The starting design is a 90-residue minibinder that lays its first helix, and the loop after it, across a CHRD domain-containing protein from a Vulcanimicrobiota bacterium.

Target: MPAAAATSTLTVTLSQQNSSGESGSAVLTQKGADVEVVIALKGAPATAQPAHVHDGTCADLKGVAYPLSNVVGGKSTTTIKGVTIDQLLKGPYAINVHESAADLGKYVACGGITAPSSM

Starting design: VIEYFDETELETMFNFAYYEYRTGQKPNLSGEKYTSPEYKRLYKRVLEEFARKFKGLSDEEADKYFMTHQEELIEEFKEEQRRKEEEKKQ

In silico complex, binder last:
Amino acid sequence: MPAAAATSTLTVTLSQQNSSGESGSAVLTQKGADVEVVIALKGAPATAQPAHVHDGTCADLKGVAYPLSNVVGGKSTTTIKGVTIDQLLKGPYAINVHESAADLGKYVACGGITAPSSM
Amino acid sequence: VIEYFDETELETMFNFAYYEYRTGQKPNLSGEKYTSPEYKRLYKRVLEEFARKFKGLSDEEADKYFMTHQEELIEEFKEEQRRKEEEKKQ
């Protein structure tokens, strides 16, 4: 039996990138056929910061798999339709927040979508 | 066509297009929806809107406008696309 086979919530730690001072969490909640993603960052500016679920890991981010709503004042809420947390755990997927639309290559917060440690 | 994309998808499309407009570099996208003709058509129209709207602005002026008026830009774009679609049905 795989752990988290029927995962209803998952917290992803978002660690600062590039000395941004931005860190916090993304809480994923299974809402029927959809997943709600709530990002909360401390140290974030009031300006909009693009956010996405990427293929890959924080060390090797690949293309954007699912868009997320911009992080504004450290907050973002998105519903990803037609996906389960279990599917997101198969990855690798990472949640990444970018500095701004003018500089998508500068990352400010990132966390891999992985199962919590069991035991 | 505009109705195929929700607010988060349009917001992200605008971010990608603004990045490309500003830097000349394409964003790194995966997933079948980013290759669809509908997405590509709207994406191209967003780039054209930025070229028109930001003509003559410095990078700093354009960044400030985009960052402070993104919601307005998206709503104006949605209304324009709906109007064009209604004209085609006549």

Along that helix, the binder's Thr8 and Thr12 rest against the target's Pro67, while its Glu11 and Asn15 hydrogen-bond to the target's Asn70. Farther along, the helix meets the target's loop from Ala101 to Leu104. The binder's own loop makes backbone hydrogen bonds to a target strand at Val64, and its third helix reaches the target's Asn70 and Ala101. All structures and binding effects here, however plausible, are computed rather than measured.

Each round edits the parent sequence, meaning the best design so far.

Does arginine 22 to leucine undermine what the parent sequence already does well against the target?

Prediction: No, it keeps pace. Either side chain lies against the target's Ala102, which suggests that this contact needs no positive charge. The edit is set aside.

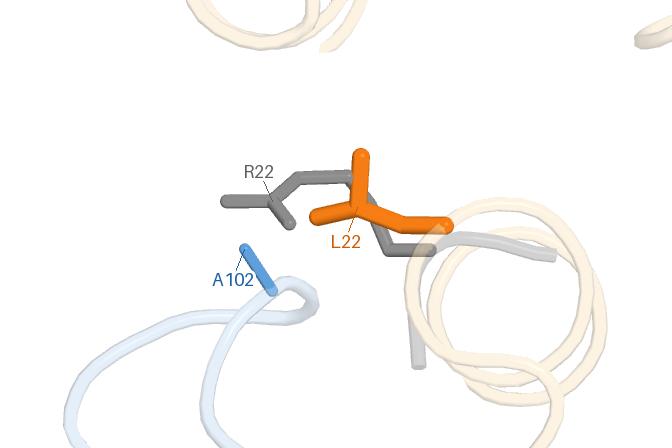
Arginine 22 to leucine beside the target's Ala102, with the old side chain gray, the new one orange and target residues blue. In every panel, a dashed line is a polar contact in that particular model; the discussion ignores those that don't recur across predictions.

How does asparagine 15 to leucine rate as a modification to binding?

Prediction: Very harmful, most likely. The binder's Asn15 sits against the target's Pro50 and Ala101 and hydrogen-bonds to its Asn70. With leucine, no reliable bound arrangement emerges, so there are no new contacts to inspect. A bulkier, wholly nonpolar side chain may fit this partly polar spot badly. Asparagine stays.

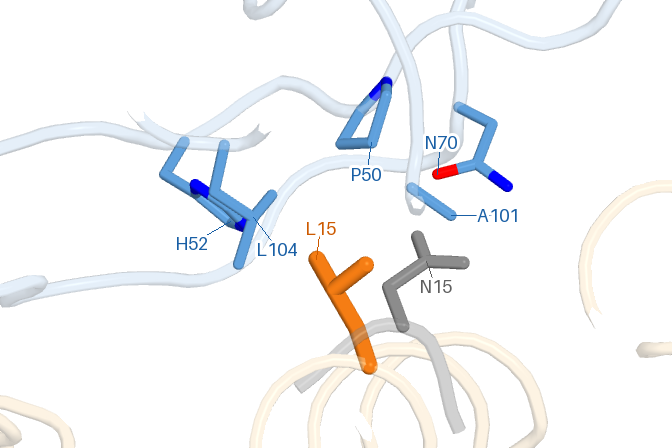
Asparagine 15 to leucine among the target's Pro50, His52, Asn70, Ala101 and Leu104.

Does the threonine 12 to aspartate variant hold on to the target more tightly?

Prediction: Seemingly yes. Aspartate keeps threonine's contact with the target's Pro67 and adds a hydrogen bond to its His52, a natural partner for a carboxylate. Elsewhere, the binder's Phe16 reaches the target's Leu104, and its Ser30 and Gly31 gain hydrogen bonds to the target strand's backbone. The new histidine bond may help seat the whole interface. This becomes the parent sequence.

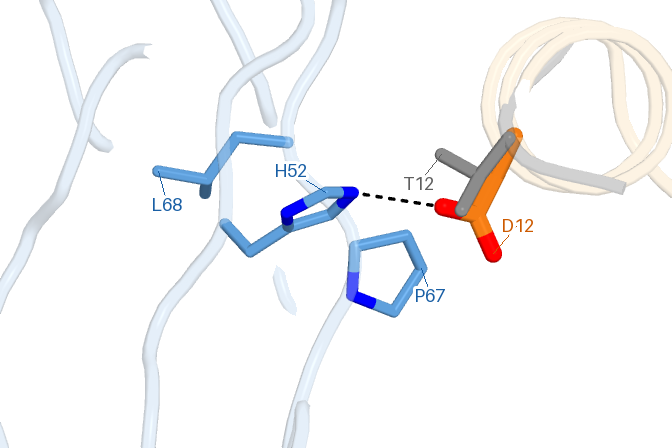
Threonine 12 to aspartate near the target's His52, Pro67 and Leu68.

Do asparagine 15 to serine and lysine 33 to methionine together leave binding better or worse?

Prediction: Neither; binding looks about equal. Serine only grazes the target's Pro50, Asn70 and Ala101, giving up the hydrogen bond. Methionine finds the target's Pro67, where lysine had no lasting contact. A loss and a gain may cancel, or both may be minor. Neither edit is kept.

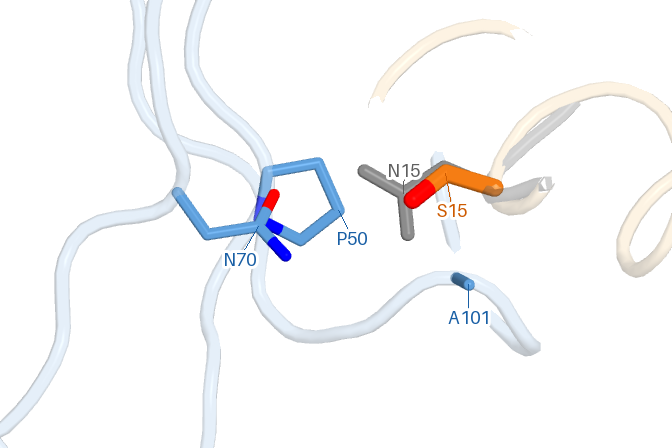
Asparagine 15 to serine near the target's Pro50, Asn70 and Ala101.

Is binding preserved, improved or reduced following proline 27 to isoleucine?

Prediction: Improved. Proline makes no consistent contact, whereas isoleucine reaches from the binder's loop to the target's Leu104. The binder's Tyr19 also gains contact with the target's Ala101, Ala102 and Asp103. Sheltering one hydrophobic side chain against another probably helps, and Ile27 is carried forward.

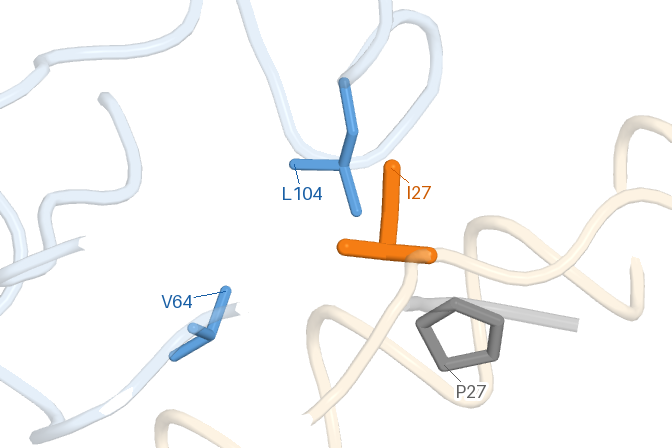
Proline 27 to isoleucine beside the target's Val64 and Leu104.

Does glutamate 11 to lysine undermine what the parent sequence does well?

Prediction: Yes, severely. The binder's Glu11 lies against the target's Asn70 and hydrogen-bonds to both its side chain and its backbone. Lysine keeps no dependable hold on the target. A carboxylate accepts hydrogen bonds while lysine's amine donates them, so the site probably needs an acceptor. Glutamate stays.

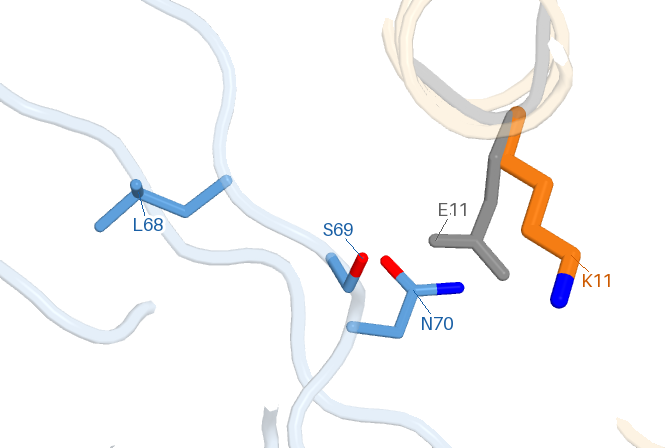
Glutamate 11 to lysine near the target's Leu68, Ser69 and Asn70.

How should we rate phenylalanine 16 to leucine combined with asparagine 28 to proline?

Prediction: Beneficial, most likely. The binder's Phe16 touches the target's His52, Val64 and Leu104, while leucine only brushes His52 and Leu104. Proline keeps asparagine's backbone hydrogen bond to the target's Val64 but loses contact with Gly63, and the binder's Tyr19 eases off the target's Ala101. These thinner contacts do not explain the gain. Proline may stiffen the loop in a useful shape, but neither edit can be credited alone. Both enter the parent sequence.

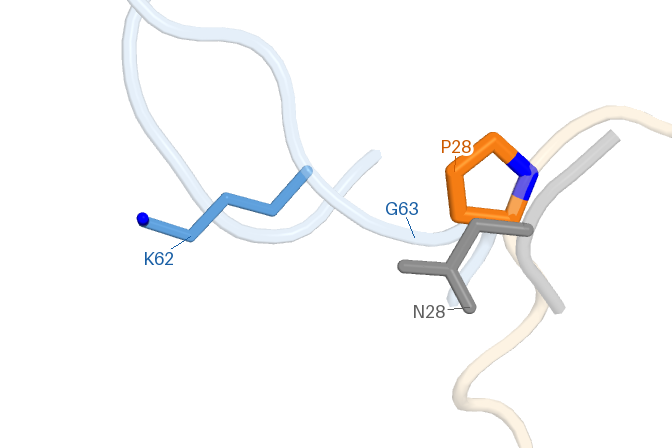
Asparagine 28 to proline beside the target's Lys62 and Gly63.

Does the aspartate 6 to glutamate variant grip the target more tightly?

Prediction: Seemingly not; its grip stays similar. Both acids form a salt bridge with the target's Lys81, and the longer glutamate also leans against it. The charge pairing appears to work at either length, and Asp6 remains.

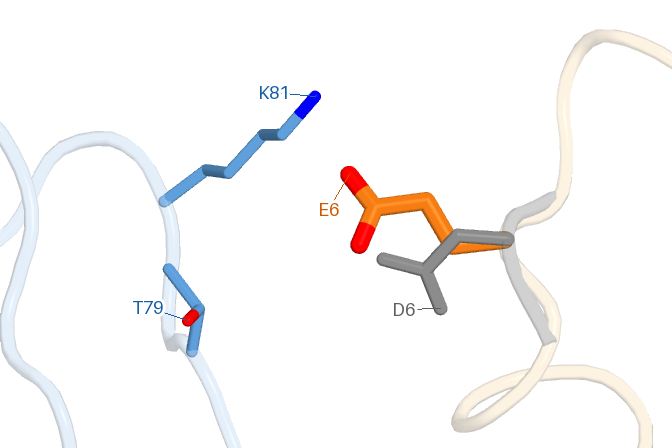
Aspartate 6 to glutamate near the target's Thr79 and Lys81.

Is binding better or worse with glutamate 11 to proline plus asparagine 15 to tryptophan?

Prediction: Much worse. Proline loses glutamate's hold on the target's Asn70 and may distort the helix. Tryptophan spreads over the target's Ala48, Pro50, Asn70, Ser100 and Ala101 but lacks asparagine's hydrogen bond. The binder's Gln70 loses its bond to the target's Asn70 as well. Broader contact apparently cannot replace this polar network, though the blame cannot be divided between the edits. Both are dropped.

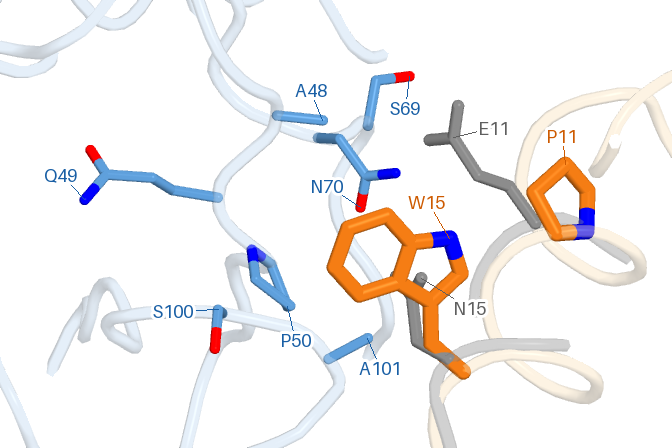
Asparagine 15 to tryptophan and glutamate 11 to proline near the target's Ala48, Pro50, Asn70, Ser100 and Ala101.

Is binding preserved, improved or reduced after isoleucine 27 to methionine and threonine 68 to alanine?

Prediction: Preserved. In the current parent sequence, Ile27 touches the target's Val64 and Leu104; methionine keeps only Leu104. The binder's position 68 stays clear of the target in either form. Hydrophobic contact with Leu104 may be what matters most at position 27. The parent sequence stands.

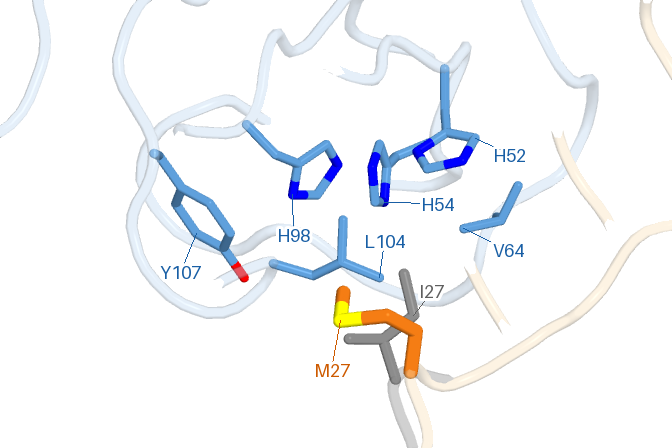
Isoleucine 27 to methionine among the target's His52, Val64, His98 and Leu104.

Do leucine 16 to arginine and tyrosine 34 to valine undermine the parent sequence's hold?

Prediction: Yes, badly. Arginine loses leucine's light touch on the target's His52 and Leu104, and valine loses tyrosine's contact with its Val64. Hydrogen bonds also vanish from the binder's Glu11, Pro28 and Ser30 to the target's Asn70, Val64 and Asp55, respectively. The binder's Tyr19 and Met67 gain contacts, hinting at a shifted fit. The new charge near a hydrophobic patch, the missing ring, or both could be responsible. Neither edit is kept.

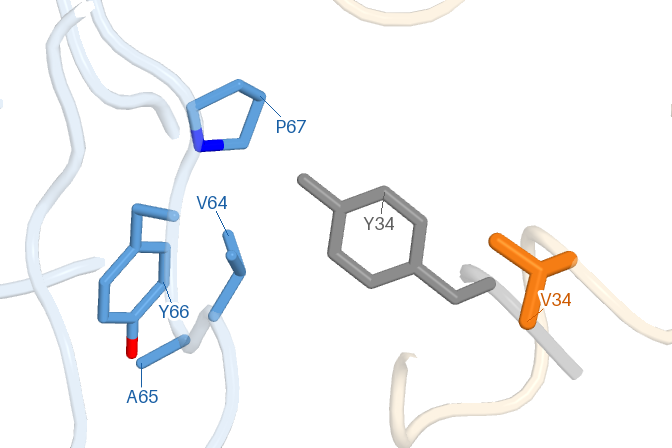
Tyrosine 34 to valine beside the target's Val64, Ala65, Tyr66 and Pro67.

How does threonine 8 to leucine, paired with tyrosine 19 to methionine, rate for binding?

Prediction: Harmful, most likely. Leucine still meets the target's Pro67, Leu68 and Thr78, but it only touches Ser69, where threonine's hydroxyl made a hydrogen bond. Methionine keeps tyrosine's backbone bond to the target's Ala101 and its contact with Leu104, but leaves Ala102 and Asp103. Either loss could account for the decline, and the pair is discarded.

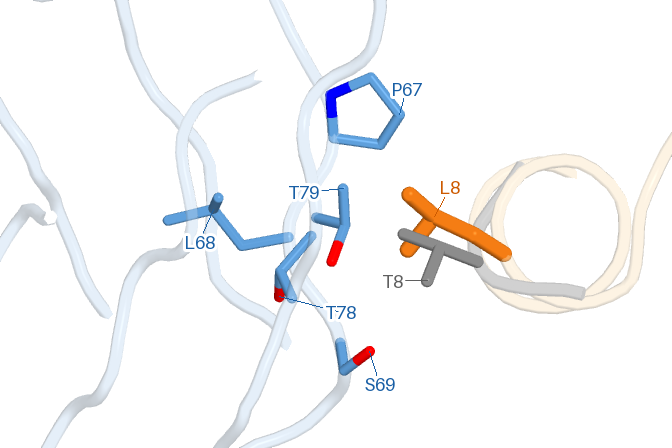
Threonine 8 to leucine near the target's Pro67, Leu68, Ser69 and Thr78.

Does the variant with tyrosine 34 to histidine and aspartate 63 to proline hold on more tightly?

Prediction: Seemingly not; its grip loosens. Histidine keeps tyrosine's contact with the target's Val64 and adds a hydrogen bond to its backbone, yet the binder's Ser30 lets go of the target's Gly63, and its Gly31 loses the bond to Val64. Proline, like aspartate, only skims the target's Ala102, but it could strain the binder's third helix. Either a disturbed loop or a disturbed helix might be the cause. Neither edit goes forward.

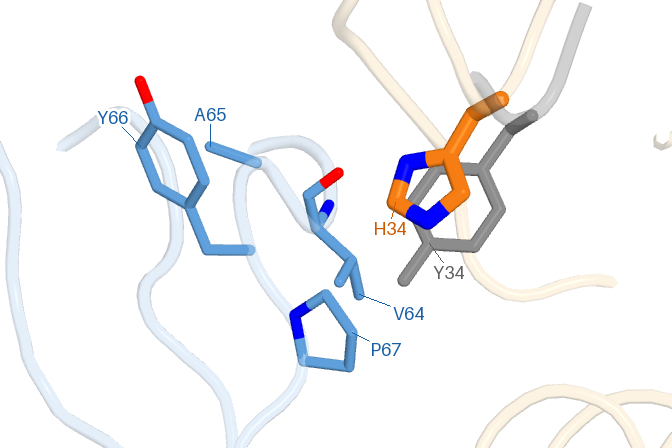
Tyrosine 34 to histidine beside the target's Val64, Ala65, Tyr66 and Pro67.

Does asparagine 15 to threonine leave the binder binding better or worse?

Prediction: Neither; the two look about level. Threonine gives up the hydrogen bond to the target's Asn70, keeps Pro50 and Ala101, and adds Leu104. Nearby, the binder's Tyr19 gains contact with the target's Ala101 while its Tyr18 leaves Ala102. With the serine round, this suggests that a compact polar side chain matters more here than that particular bond. Asn15 stays.

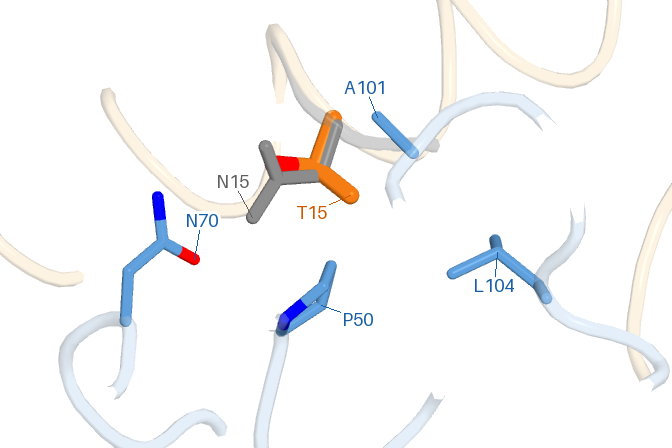
Asparagine 15 to threonine among the target's Pro50, Asn70, Ala101 and Leu104.

Is binding preserved, improved or reduced following tyrosine 19 to tryptophan?

Prediction: Preserved. Tryptophan covers the target's Ala102 and Leu104 but lacks tyrosine's contact with Asp103 and backbone bond to Ala101. Either aromatic ring seems able to cover this target loop, and tyrosine is retained.

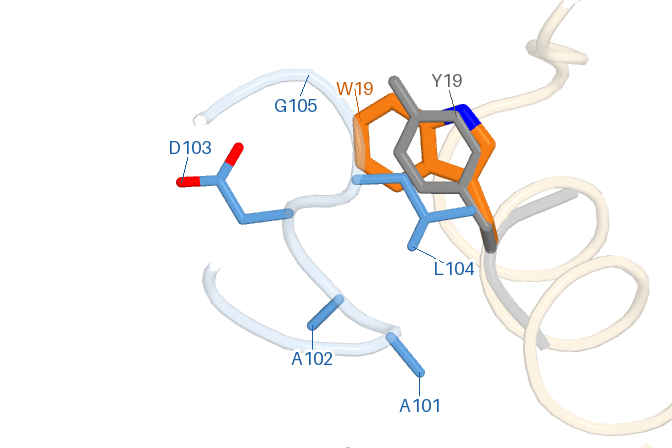
Tyrosine 19 to tryptophan along the target's loop from Ala101 to Gly105.

Does aspartate 63 to serine undermine what the parent sequence does well?

Prediction: No, it keeps pace. Both side chains make only glancing contact with the target's Ala102, so the charge at this edge probably matters little. The edit is not adopted.

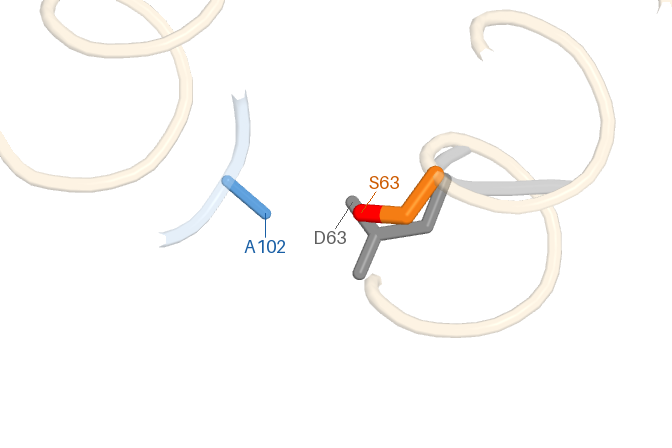
Aspartate 63 to serine near the target's Ala102.

The best design overall carries threonine 12 to aspartate, phenylalanine 16 to leucine, proline 27 to isoleucine and asparagine 28 to proline. It is predicted to bind far better than the starting design, with a confidently modelled interface.

Final design: VIEYFDETELEDMFNLAYYEYRTGQKIPLSGEKYTSPEYKRLYKRVLEEFARKFKGLSDEEADKYFMTHQEELIEEFKEEQRRKEEEKKQ

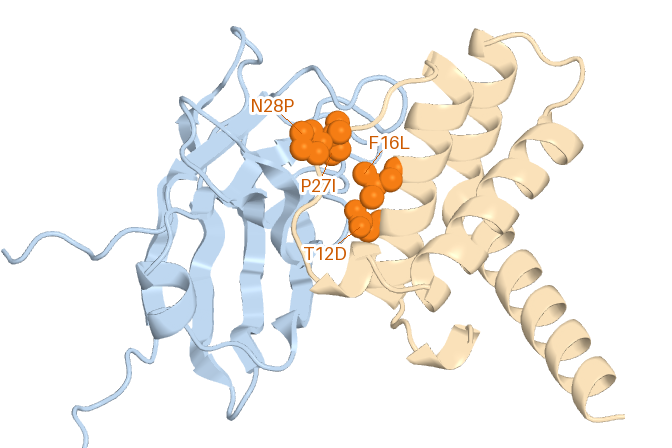
The whole final complex, with the target pale blue, the binder pale orange and the side chains that differ from the start as orange spheres.

What, then, does this target want? On the binder's first helix, the predictions favor hydrogen-bond acceptors: Glu11 for the target's Asn70 and Asp12 for its His52. They favor a compact polar residue at binder position 15 and tolerate either acid at position 6, opposite the target's Lys81. On less direct evidence, they favor Thr8 against the target's Ser69 and an aromatic ring at position 19 over the target's Ala102 and Leu104.

In the binder's loop, they favor a hydrophobic side chain at position 27 reaching the target's Leu104, with Pro28, Ser30, Gly31 and Tyr34 holding the target strand around Val64. Leu16 and Pro28 are supported only as a pair, and binder positions 22 and 63 allow some variation.

The predictions argue against lysine at binder position 11 and leucine at 15. From paired edits, they also caution against proline within the helices, tryptophan at 15, arginine at 16 and replacing Tyr34. Added contact is not favored when the hydrogen-bond networks around the target's Asn70 or Val64 come apart with it.